Scientist: The target is a DUF7344 domain-containing protein from Natronobacterium, possibly just one domain of it. Its site is mostly helical and rich in arginine, and the binder is a 94-residue minibinder.

Target sequence: MCNDAIEFDTLLDLCRHVRRRVVLGVFIDRSESTTVTALAEAVVEHDCDASATPRTGRTNATIALSHRHLPKLDSAGLLEYDSTNHLVTPTSTFDRWKPQIGAIVEADPELETPIDL

Starting binder: SYEVELAFNKDEDDGKEILEVFLNHFDENDNFLAYVYFAIEYKDDDDLKYMIEGAKKAEKVAKEMIRNNPEKREYFKIMLEMAKEFIKELEAQQ

Folding the sequences together gives this model.
């Protein structure tokens, strides 16, 4: 079994959370490194219901991405999460699974694709 | 002793109900200075116990960061003090 590939069931598990679908959707048309803050803004725009303040919503989305979602995607090898520089970069494994990721994100009726920054 | 914005978010991931806890520290000009964050799995009777356990883990992390990052000591001291005060408030509710 190849150490650098993930199984489809693992990909499906990673895609179960809407915030992870938004993050993955950002990289469908992008290969460059993207900041955690930019990803958090995409999450707030597509997933977040209204919070009392936009500052709180964006700040808390950034924190949750950093502690839960980005480590999970990095651990699986789909994205490289540089927590020191706050940068996220798609990997060759992402590129291999891009058609499947795109299909999953597009199938979500609650997301409008493409997900733009 | 310091001003903190407390927020909670109920979430679900991996078939588990999760409560995310955010303590955010802003200065008088709304600059974001520091945060304490942890998540607990929902359990009907023991949320306070698990919140205390989560906050104590955050305190331990802050102490380790102070020890391991002397040039960033003042930043991690803010996080440590935030975690300590939150633990104190939670323990007062027991």
């Amino acid at each position: 079994m190849c150490n650098d590939a993930i199984e489809f069931d693992t990909l499906l598990d990673l895609c179960r959370h809407v915030r992870r679908r938004v993050v993955l959707g950002v990289f469908i048309d992008r290969s460059e490194s993207t900041t955690v803050t930019a990803l958090a803004e995409a999450v707030v725009e597509h997933d977040c219901d209204a919070s009392a303040t936009p500052r709180t919503g964006r700040t808390n989305a950034t924190i949750a991405l950093s502690h839960r979602h980005l480590p999970k995607l990095d651990s699986a090898g789909l994205l490289e999460y540089d927590s020191t520089n706050h940068l996220v970069t798609p990997t060759s494994t992402f590129d291999r699974w891009k058609p499947q990721i795109g299909a999953i994100v597009e199938a979500d009726p609650e997301l409008e694709t493409p997900i733009d920054l | 002793s310091y001003e903190v914005e407390l927020a909670f978010n109920k979430d679900e991931d991996d078939g588990k109900e999760i409560l995310e806890v955010f303590l955010n520290h802003f200065d008088e000009n709304d600059n974001f200075l520091a945060y304490v964050y942890f998540a607990i799995e929902y359990k009907d009777d023991d949320d306070l116990k698990y919140m205390i356990e989560g906050a104590k883990k955050a305190e331990k992390v802050a102490k380790e960061m102070i020890r391991n990052n002397p040039e960033k000591r003042e930043y991690f001291k803010i996080m440590l003090e935030m975690a300590k005060e939150f633990i104190k408030e939670l323990e007062a509710q027991q």

How do they meet?

Colleague: All structures and binding outcomes here are computed, not measured. The binder lays three strands against the site. Its acidic side chains pair with target Arg19, Arg20, Arg55 and Arg68, while its aromatic rings rest on the helical stretch carrying Thr59, Asn60, Ile63 and His67. We compare each variant with the parent, the best design up to that point.

Scientist: Binder Ala39, in the third strand, has no steady target contact. Is Ala39Val worth pursuing for binding?

Colleague: Yes, it is predicted to bind better, and it becomes the parent. Valine only grazes target Arg68. Its branched side chain suits strands, so it may help by steadying the sheet.

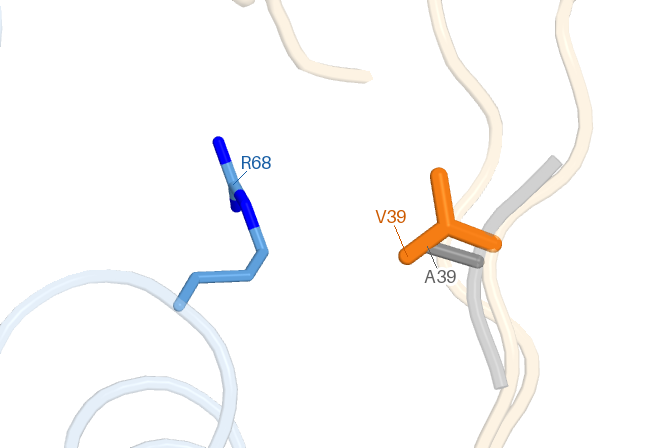
Ala39Val near target Arg68, with the old side chain gray, the new one orange and target residues blue. Each close-up shows one of several predicted models, with close polar atoms joined by dashes; some don't hold up in repeat predictions, and the text doesn't count them.

Scientist: Phe22, in the second strand, lies against target Asn60 and Ile63. Tyr35, in the third, covers Ile63 and His67 and hydrogen-bonds to the latter. Do Phe22Ala and Tyr35Lys improve on the parent?

Colleague: No, predicted binding declines sharply, and no reliable pose emerges. Losing both rings probably uncovers Ile63, and lysine brings positive charge toward a positive surface. Their separate effects are unknown.

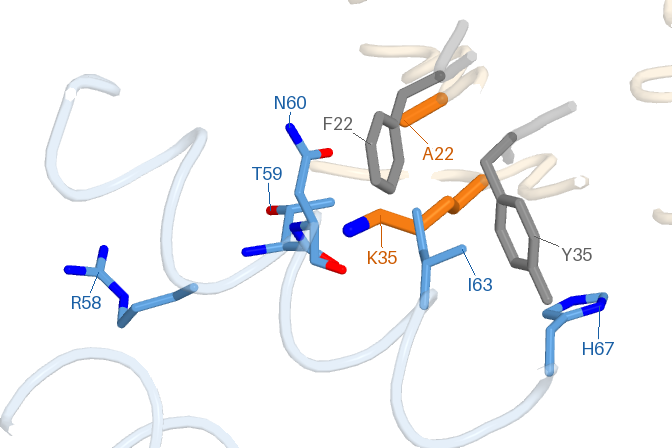
Phe22Ala and Tyr35Lys laid onto the parent's pose, by target Asn60, Ile63 and His67.

Scientist: Asp47 and Glu53 sit in the binder's first helix, without lasting target contacts. Does binding get worse or better with Asp47Phe and Glu53Lys?

Colleague: Much worse, by the prediction. Neither new residue engages the target, yet binder Glu5 loses its salt bridge to Arg55 and Asp11 leaves His17, while Glu12 gains contacts with Arg16 and Arg20. Reduced negative charge might matter, but local contacts offer no explanation.

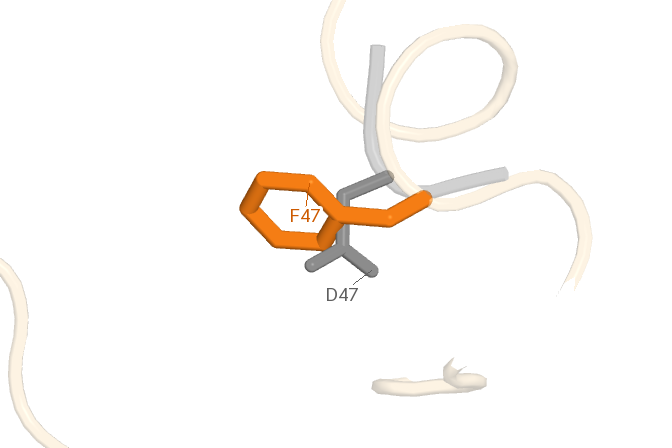
Asp47Phe, with no target residue close enough to draw.

Scientist: Asp13, in the first strand, only brushes target Arg68 in this parent. Does Asp13Asn make a worse binder?

Colleague: Yes, a far worse one in the model. Asparagine just reaches target Lys72, and the strand's contacts rearrange: binder Glu5 loses Arg55 and Thr56, and Asp11 loses its hydrogen bond to His17. The shapes are similar, so the missing charge is the likely cause.

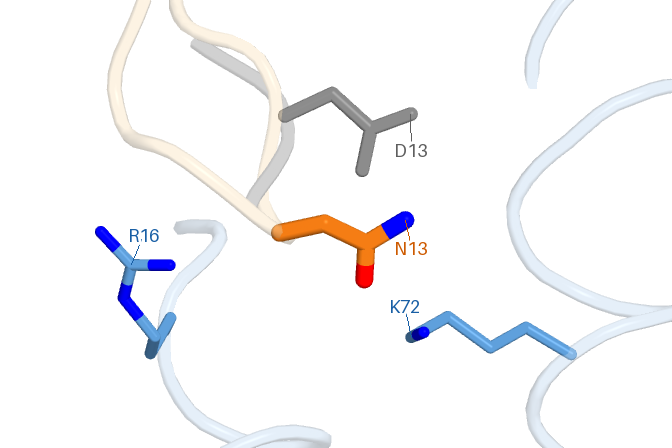
Asp13Asn near target Arg16 and Lys72, with the parent laid onto the new pose.

Scientist: Glu5, in the first strand, forms a salt bridge with target Arg55 and a hydrogen bond with Thr56. Phe22 rests on Asn60 and Ile63. Tell me what Glu5Asp with Phe22Arg does to affinity.

Colleague: It lowers predicted affinity greatly, leaving no trustworthy pose. Aspartate has less reach, and arginine puts a charge where a ring covered a hydrophobic side chain. Either could contribute.

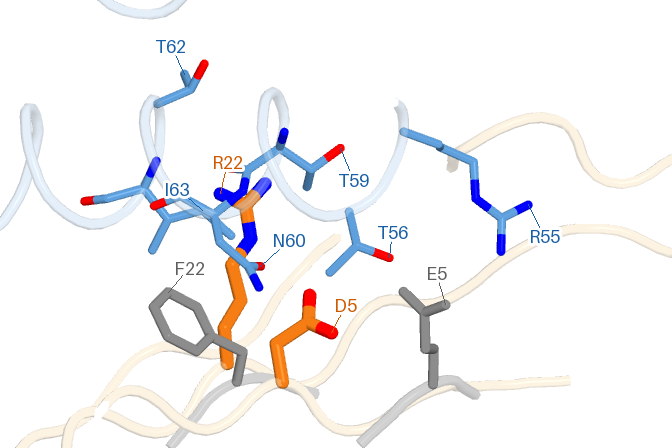
Glu5Asp and Phe22Arg laid onto the parent's pose, by target Arg55, Thr56, Asn60 and Ile63.

Scientist: Glu5 holds target Arg55 and Thr56, while Glu12, on the same strand, lightly touches His17 and Arg68. Do Glu5Gln and Glu12Arg leave binding unchanged?

Colleague: No, predicted binding goes up, and this is the new parent. Gln5 keeps the Thr56 hydrogen bond without the salt bridge, and Arg12 sits near target Arg16 despite their like charges. Binder Phe26, Phe32 and Tyr37 gain packing on Thr59, Ile63 and Ala64, respectively. The sheet may seat better, though the new side chains' own contacts don't explain why.

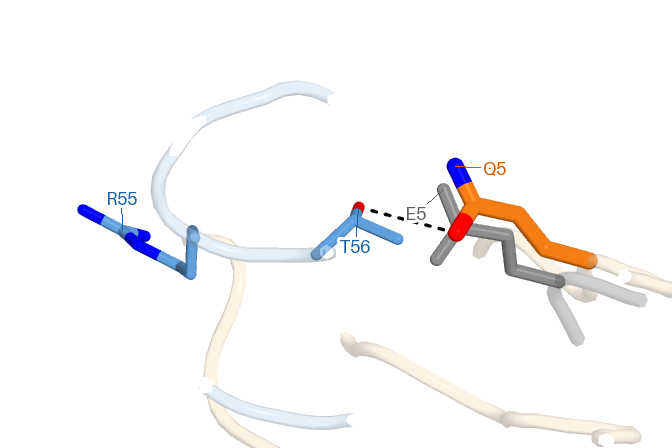
Glu5Gln beside target Arg55 and Thr56.

Scientist: Ile18, in the second strand, skims target Arg68. Asp30, in a loop, lies against Arg55 and forms a salt bridge with it. Is Ile18Leu with Asp30Ser worth pursuing?

Colleague: No, it is expected to bind far worse, and its placement is uncertain. Leucine favors strands less than isoleucine does, and serine is uncharged, but this pair can't tell us which matters.

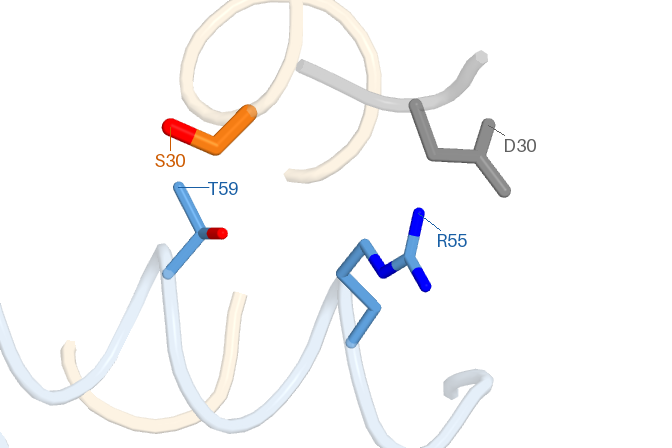
Asp30Ser laid onto the parent's pose, near target Arg55 and Thr59.

Scientist: Gln5 hydrogen-bonds to target Thr56. Does reverting it, Gln5Glu, improve on the parent?

Colleague: No, predicted binding is on a par, so the parent stays. Glutamate regains the Arg55 salt bridge and keeps Thr56, while binder Tyr37 loses Ala64. Since either residue serves here, the earlier gain probably came from Glu12Arg.

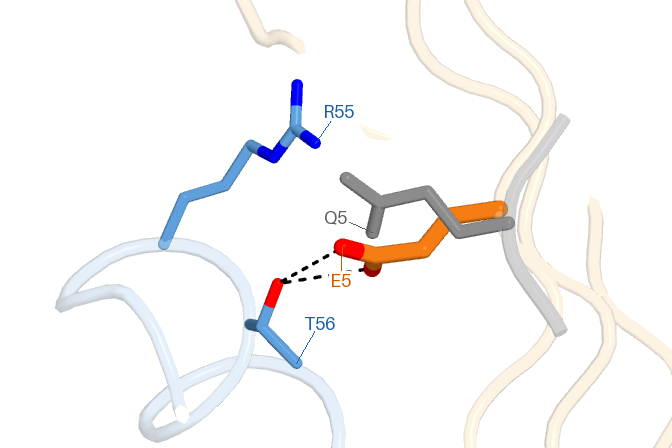
Gln5Glu beside target Arg55 and Thr56.

Scientist: Binder Arg12 is near target Arg16, Phe22 lies on Asn60 and Ile63, Phe26 on Thr59, and Tyr35 on Ile63 and His67. Is binding worse or better with Arg12Ile, Phe22Met, Phe26Tyr and Tyr35Ile?

Colleague: Much worse, the model suggests, with no dependable pose. Methionine and isoleucine are hydrophobic but lack flat faces, and isoleucine can't hydrogen-bond to His67. Ring shape may matter, though these replacements can't be judged separately.

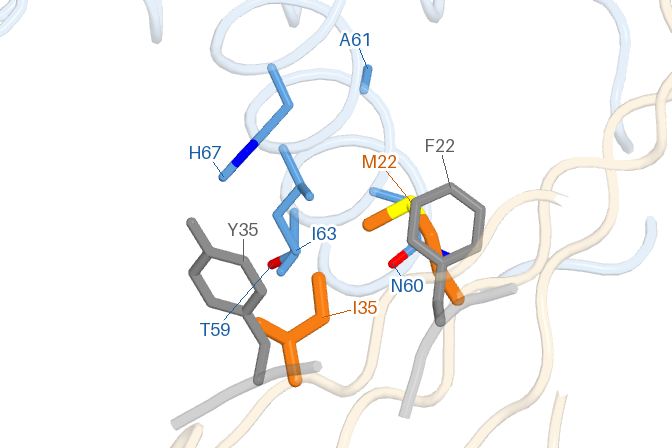
Phe22Met and Tyr35Ile laid onto the parent's pose, by target Asn60, Ile63 and His67.

Scientist: In the binder's loops, Asp14 pairs with target Lys72, and Phe32 covers Thr59 and Ile63. Do Asp14Ser and Phe32Leu make a worse binder?

Colleague: Yes, predicted binding falls steeply. Serine finds no steady partner, and leucine keeps Thr59 but misses Ile63. Binder Asp11 also loses His17 and Arg19, so the acidic end of the first strand may have slipped.

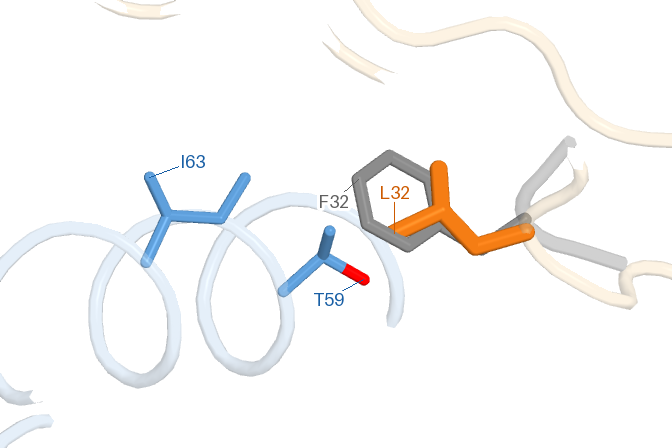
Phe32Leu beside target Thr59 and Ile63.

Scientist: Gln5 bonds to target Thr56, and Asp13 now touches His17 and pairs with Arg20 and Arg68. Phe22 covers Asn60 and Ile63, and Asn24 hydrogen-bonds to Asn60. What do Gln5Ala, Asp13Asn, Phe22Glu and Asn24Ser do to affinity?

Colleague: They lower computed affinity a great deal, and the binder has no clear placement. Asp13Asn was already costly alone in an earlier parent. Shorter side chains at 5 and 24 and a charge beside Ile63 could add to that.

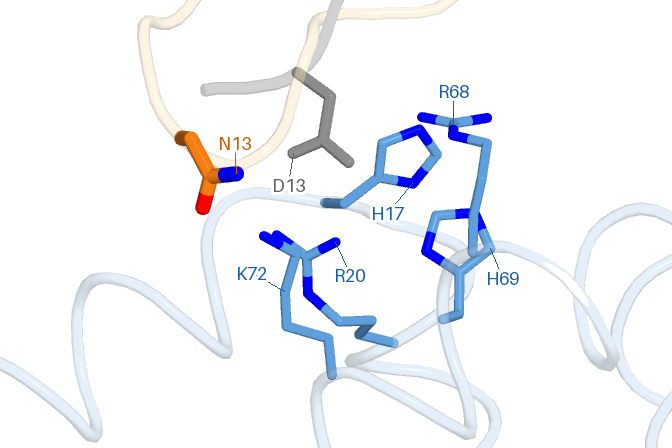
Asp13Asn laid onto the parent's pose, among target His17, Arg20 and Arg68.

Scientist: Tyr37, in the third strand, spans target Ile63, Ala64, His67 and Arg68. Does Tyr37Ser leave binding unchanged?

Colleague: No, predicted binding drops sharply, without a convincing pose. Serine keeps a hydroxyl but can't fill the ring's space. As a lone replacement, it is good evidence that bulk matters here.

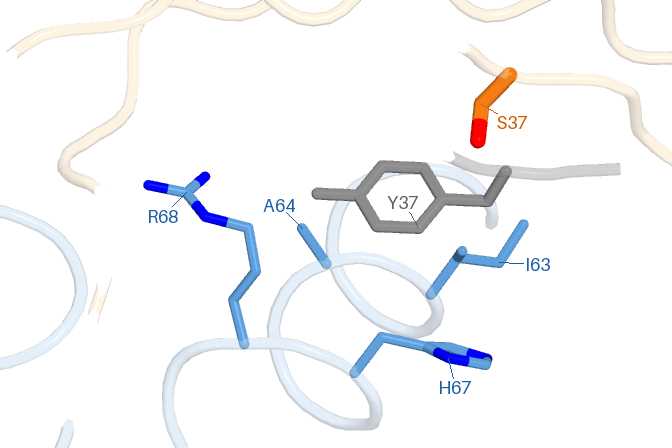
Tyr37Ser laid onto the parent's pose, by target Ile63, Ala64, His67 and Arg68.

Scientist: Ala7 grazes target Asn60, and Ile18 grazes Arg68. Asp11 and Asp13 both touch His17 and pair with Arg68, and they also pair with Arg19 and Arg20, respectively. Is the variant with Ala7Ser, Asp11Met, Asp13Phe and Ile18Arg worth pursuing?

Colleague: No, it is modelled as far worse and finds no credible pose. Removing both acids and adding an arginine probably spoils the charge match with the target's arginine cluster.

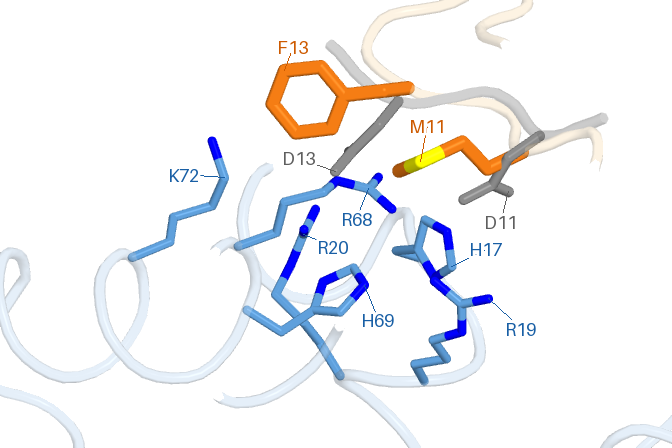
Asp11Met and Asp13Phe laid onto the parent's pose, among target His17, Arg19, Arg20 and Arg68.

Scientist: Loop residue Asn29 has no steady partner. Phe32 covers target Thr59 and Ile63, Tyr35 holds Ile63 and His67, and Val39 brushes Arg68. Do Asn29Ser, Phe32Tyr, Tyr35Ala and Val39Ser improve on the parent?

Colleague: No, predicted binding declines greatly, and the pose is unresolved. Losing the Tyr35 ring is a plausible cause, but the helpful valine goes too, and nothing is isolated.

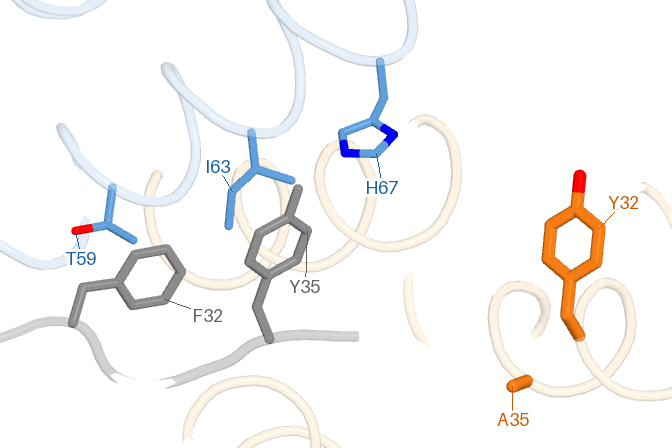
Phe32Tyr and Tyr35Ala laid onto the parent's pose, by target Thr59, Ile63 and His67.

Scientist: Binder Arg12 sits close to target Arg16, positive beside positive. Does binding get worse or better with Arg12Glu?

Colleague: Much worse, according to the prediction. Glutamate pairs with Arg20 and Arg68, touches Lys72 and makes a backbone hydrogen bond with Arg16. But binder Asp13 loses His17, Arg20 and Arg68. The neighboring acids apparently compete for partners, and arginine may leave Asp13 free to take them.

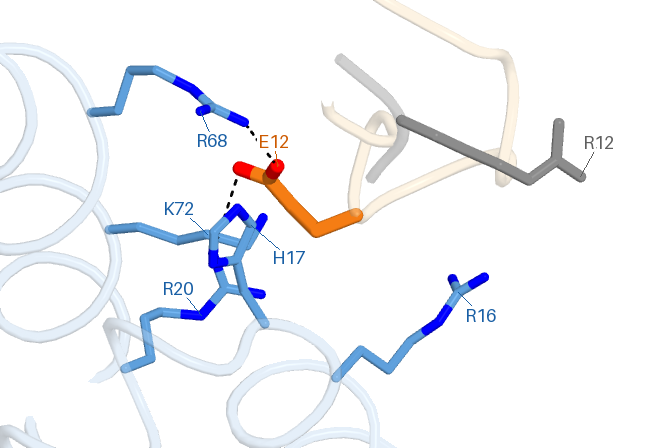
Arg12Glu among target Arg16, Arg20, Arg68 and Lys72, with the parent laid onto the new pose.

Scientist: Gln5 bonds to target Thr56, and Asp30 pairs with Arg55. Binder His25, in the second strand, and Asn69, in a loop, have no steady target contacts. Do Gln5Glu, His25Leu, Asp30Ser and Asn69Asp make a worse binder?

Colleague: No, it is predicted to bind better and becomes the parent. Glu5 regains the Arg55 salt bridge, and Ser30 hydrogen-bonds to that same arginine. Leu25 and Asp69 stay off the target, though they might affect the fold or overall charge. Gln5Glu alone was neutral, and no replacement can claim the gain. Serine's acceptance here does cast suspicion on Ile18Leu in the earlier pair.

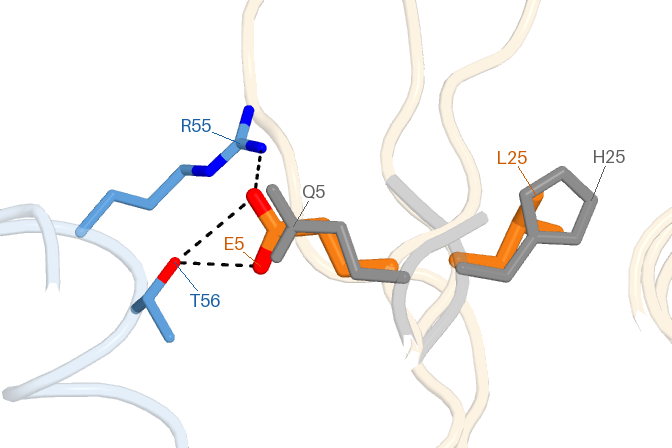
Gln5Glu and His25Leu, with target Arg55 and Thr56.

Scientist: In the second strand, Glu20 pairs with target Arg19 and Arg68, and Phe26 rests on Arg55 and Thr59. What do Glu20Asp and Phe26Tyr do to affinity?

Colleague: They leave predicted affinity about the same, and neither is kept. Tyrosine preserves the packing and adds a hydrogen bond to Thr59. The shorter aspartate holds only Arg68, and binder Asp11 also loses Arg19. Gains and losses may cancel.

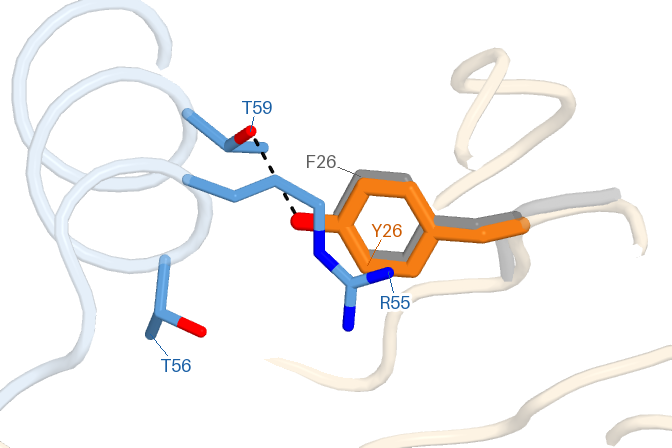
Phe26Tyr beside target Arg55, Thr56 and Thr59.

Scientist: Ser30 hydrogen-bonds to target Arg55, and Phe32 covers Thr59 and Ile63. Binder Lys43, in a loop, and Val61, in the first helix, have no steady target contacts. Do Ser30Asp, Phe32Leu, Lys43Glu and Val61Ile leave binding unchanged?

Colleague: Yes, essentially unchanged in the model, so the parent stays. Asp30 restores a salt bridge to Arg55, Leu32 touches only Thr59, and the other two remain off the target. Leucine's tolerance here suggests Asp14Ser was the costlier half of that earlier pair, though the backgrounds differ.

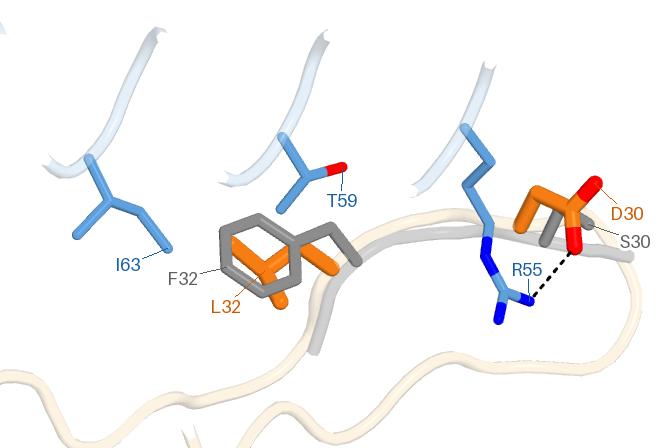
Ser30Asp and Phe32Leu by target Arg55, Thr59 and Ile63.

Scientist: Which design is best overall?

Colleague: The one carrying Glu12Arg, His25Leu, Asp30Ser, Ala39Val and Asn69Asp, with Glu5 restored. It has a confidently modelled interface and is predicted to bind far better than the start.

Final binder: SYEVELAFNKDRDDGKEILEVFLNLFDENSNFLAYVYFVIEYKDDDDLKYMIEGAKKAEKVAKEMIRNDPEKREYFKIMLEMAKEFIKELEAQQ

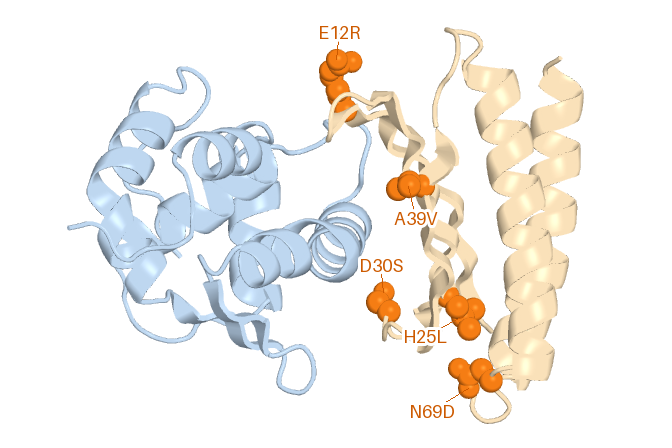
The final complex, target pale blue and binder pale orange, with side chains that differ from the start as orange spheres.

Scientist: What does this target want from a binder?

Colleague: The predictions favor aromatic rings over the helix around target Ile63 and His67, supplied by binder Phe22, Tyr35 and Tyr37. Tyr37 has the cleanest evidence, since the others changed only in combinations. They also favor acids at binder positions 11, 13, 14 and 20, facing target Arg19, Arg20, Arg68 and Lys72, with arginine at 12 and valine at 39 in support.

Around target Arg55, Thr56 and Thr59 there is more freedom: glutamate or glutamine at binder position 5 and, at least in the combinations tried, either ring at 26, serine or aspartate at 30, and phenylalanine or leucine at 32. The predictions argue against stripping the central rings, neutralizing Asp13 or crowding it with an acid at 12, and against assuming that distant replacements are harmless.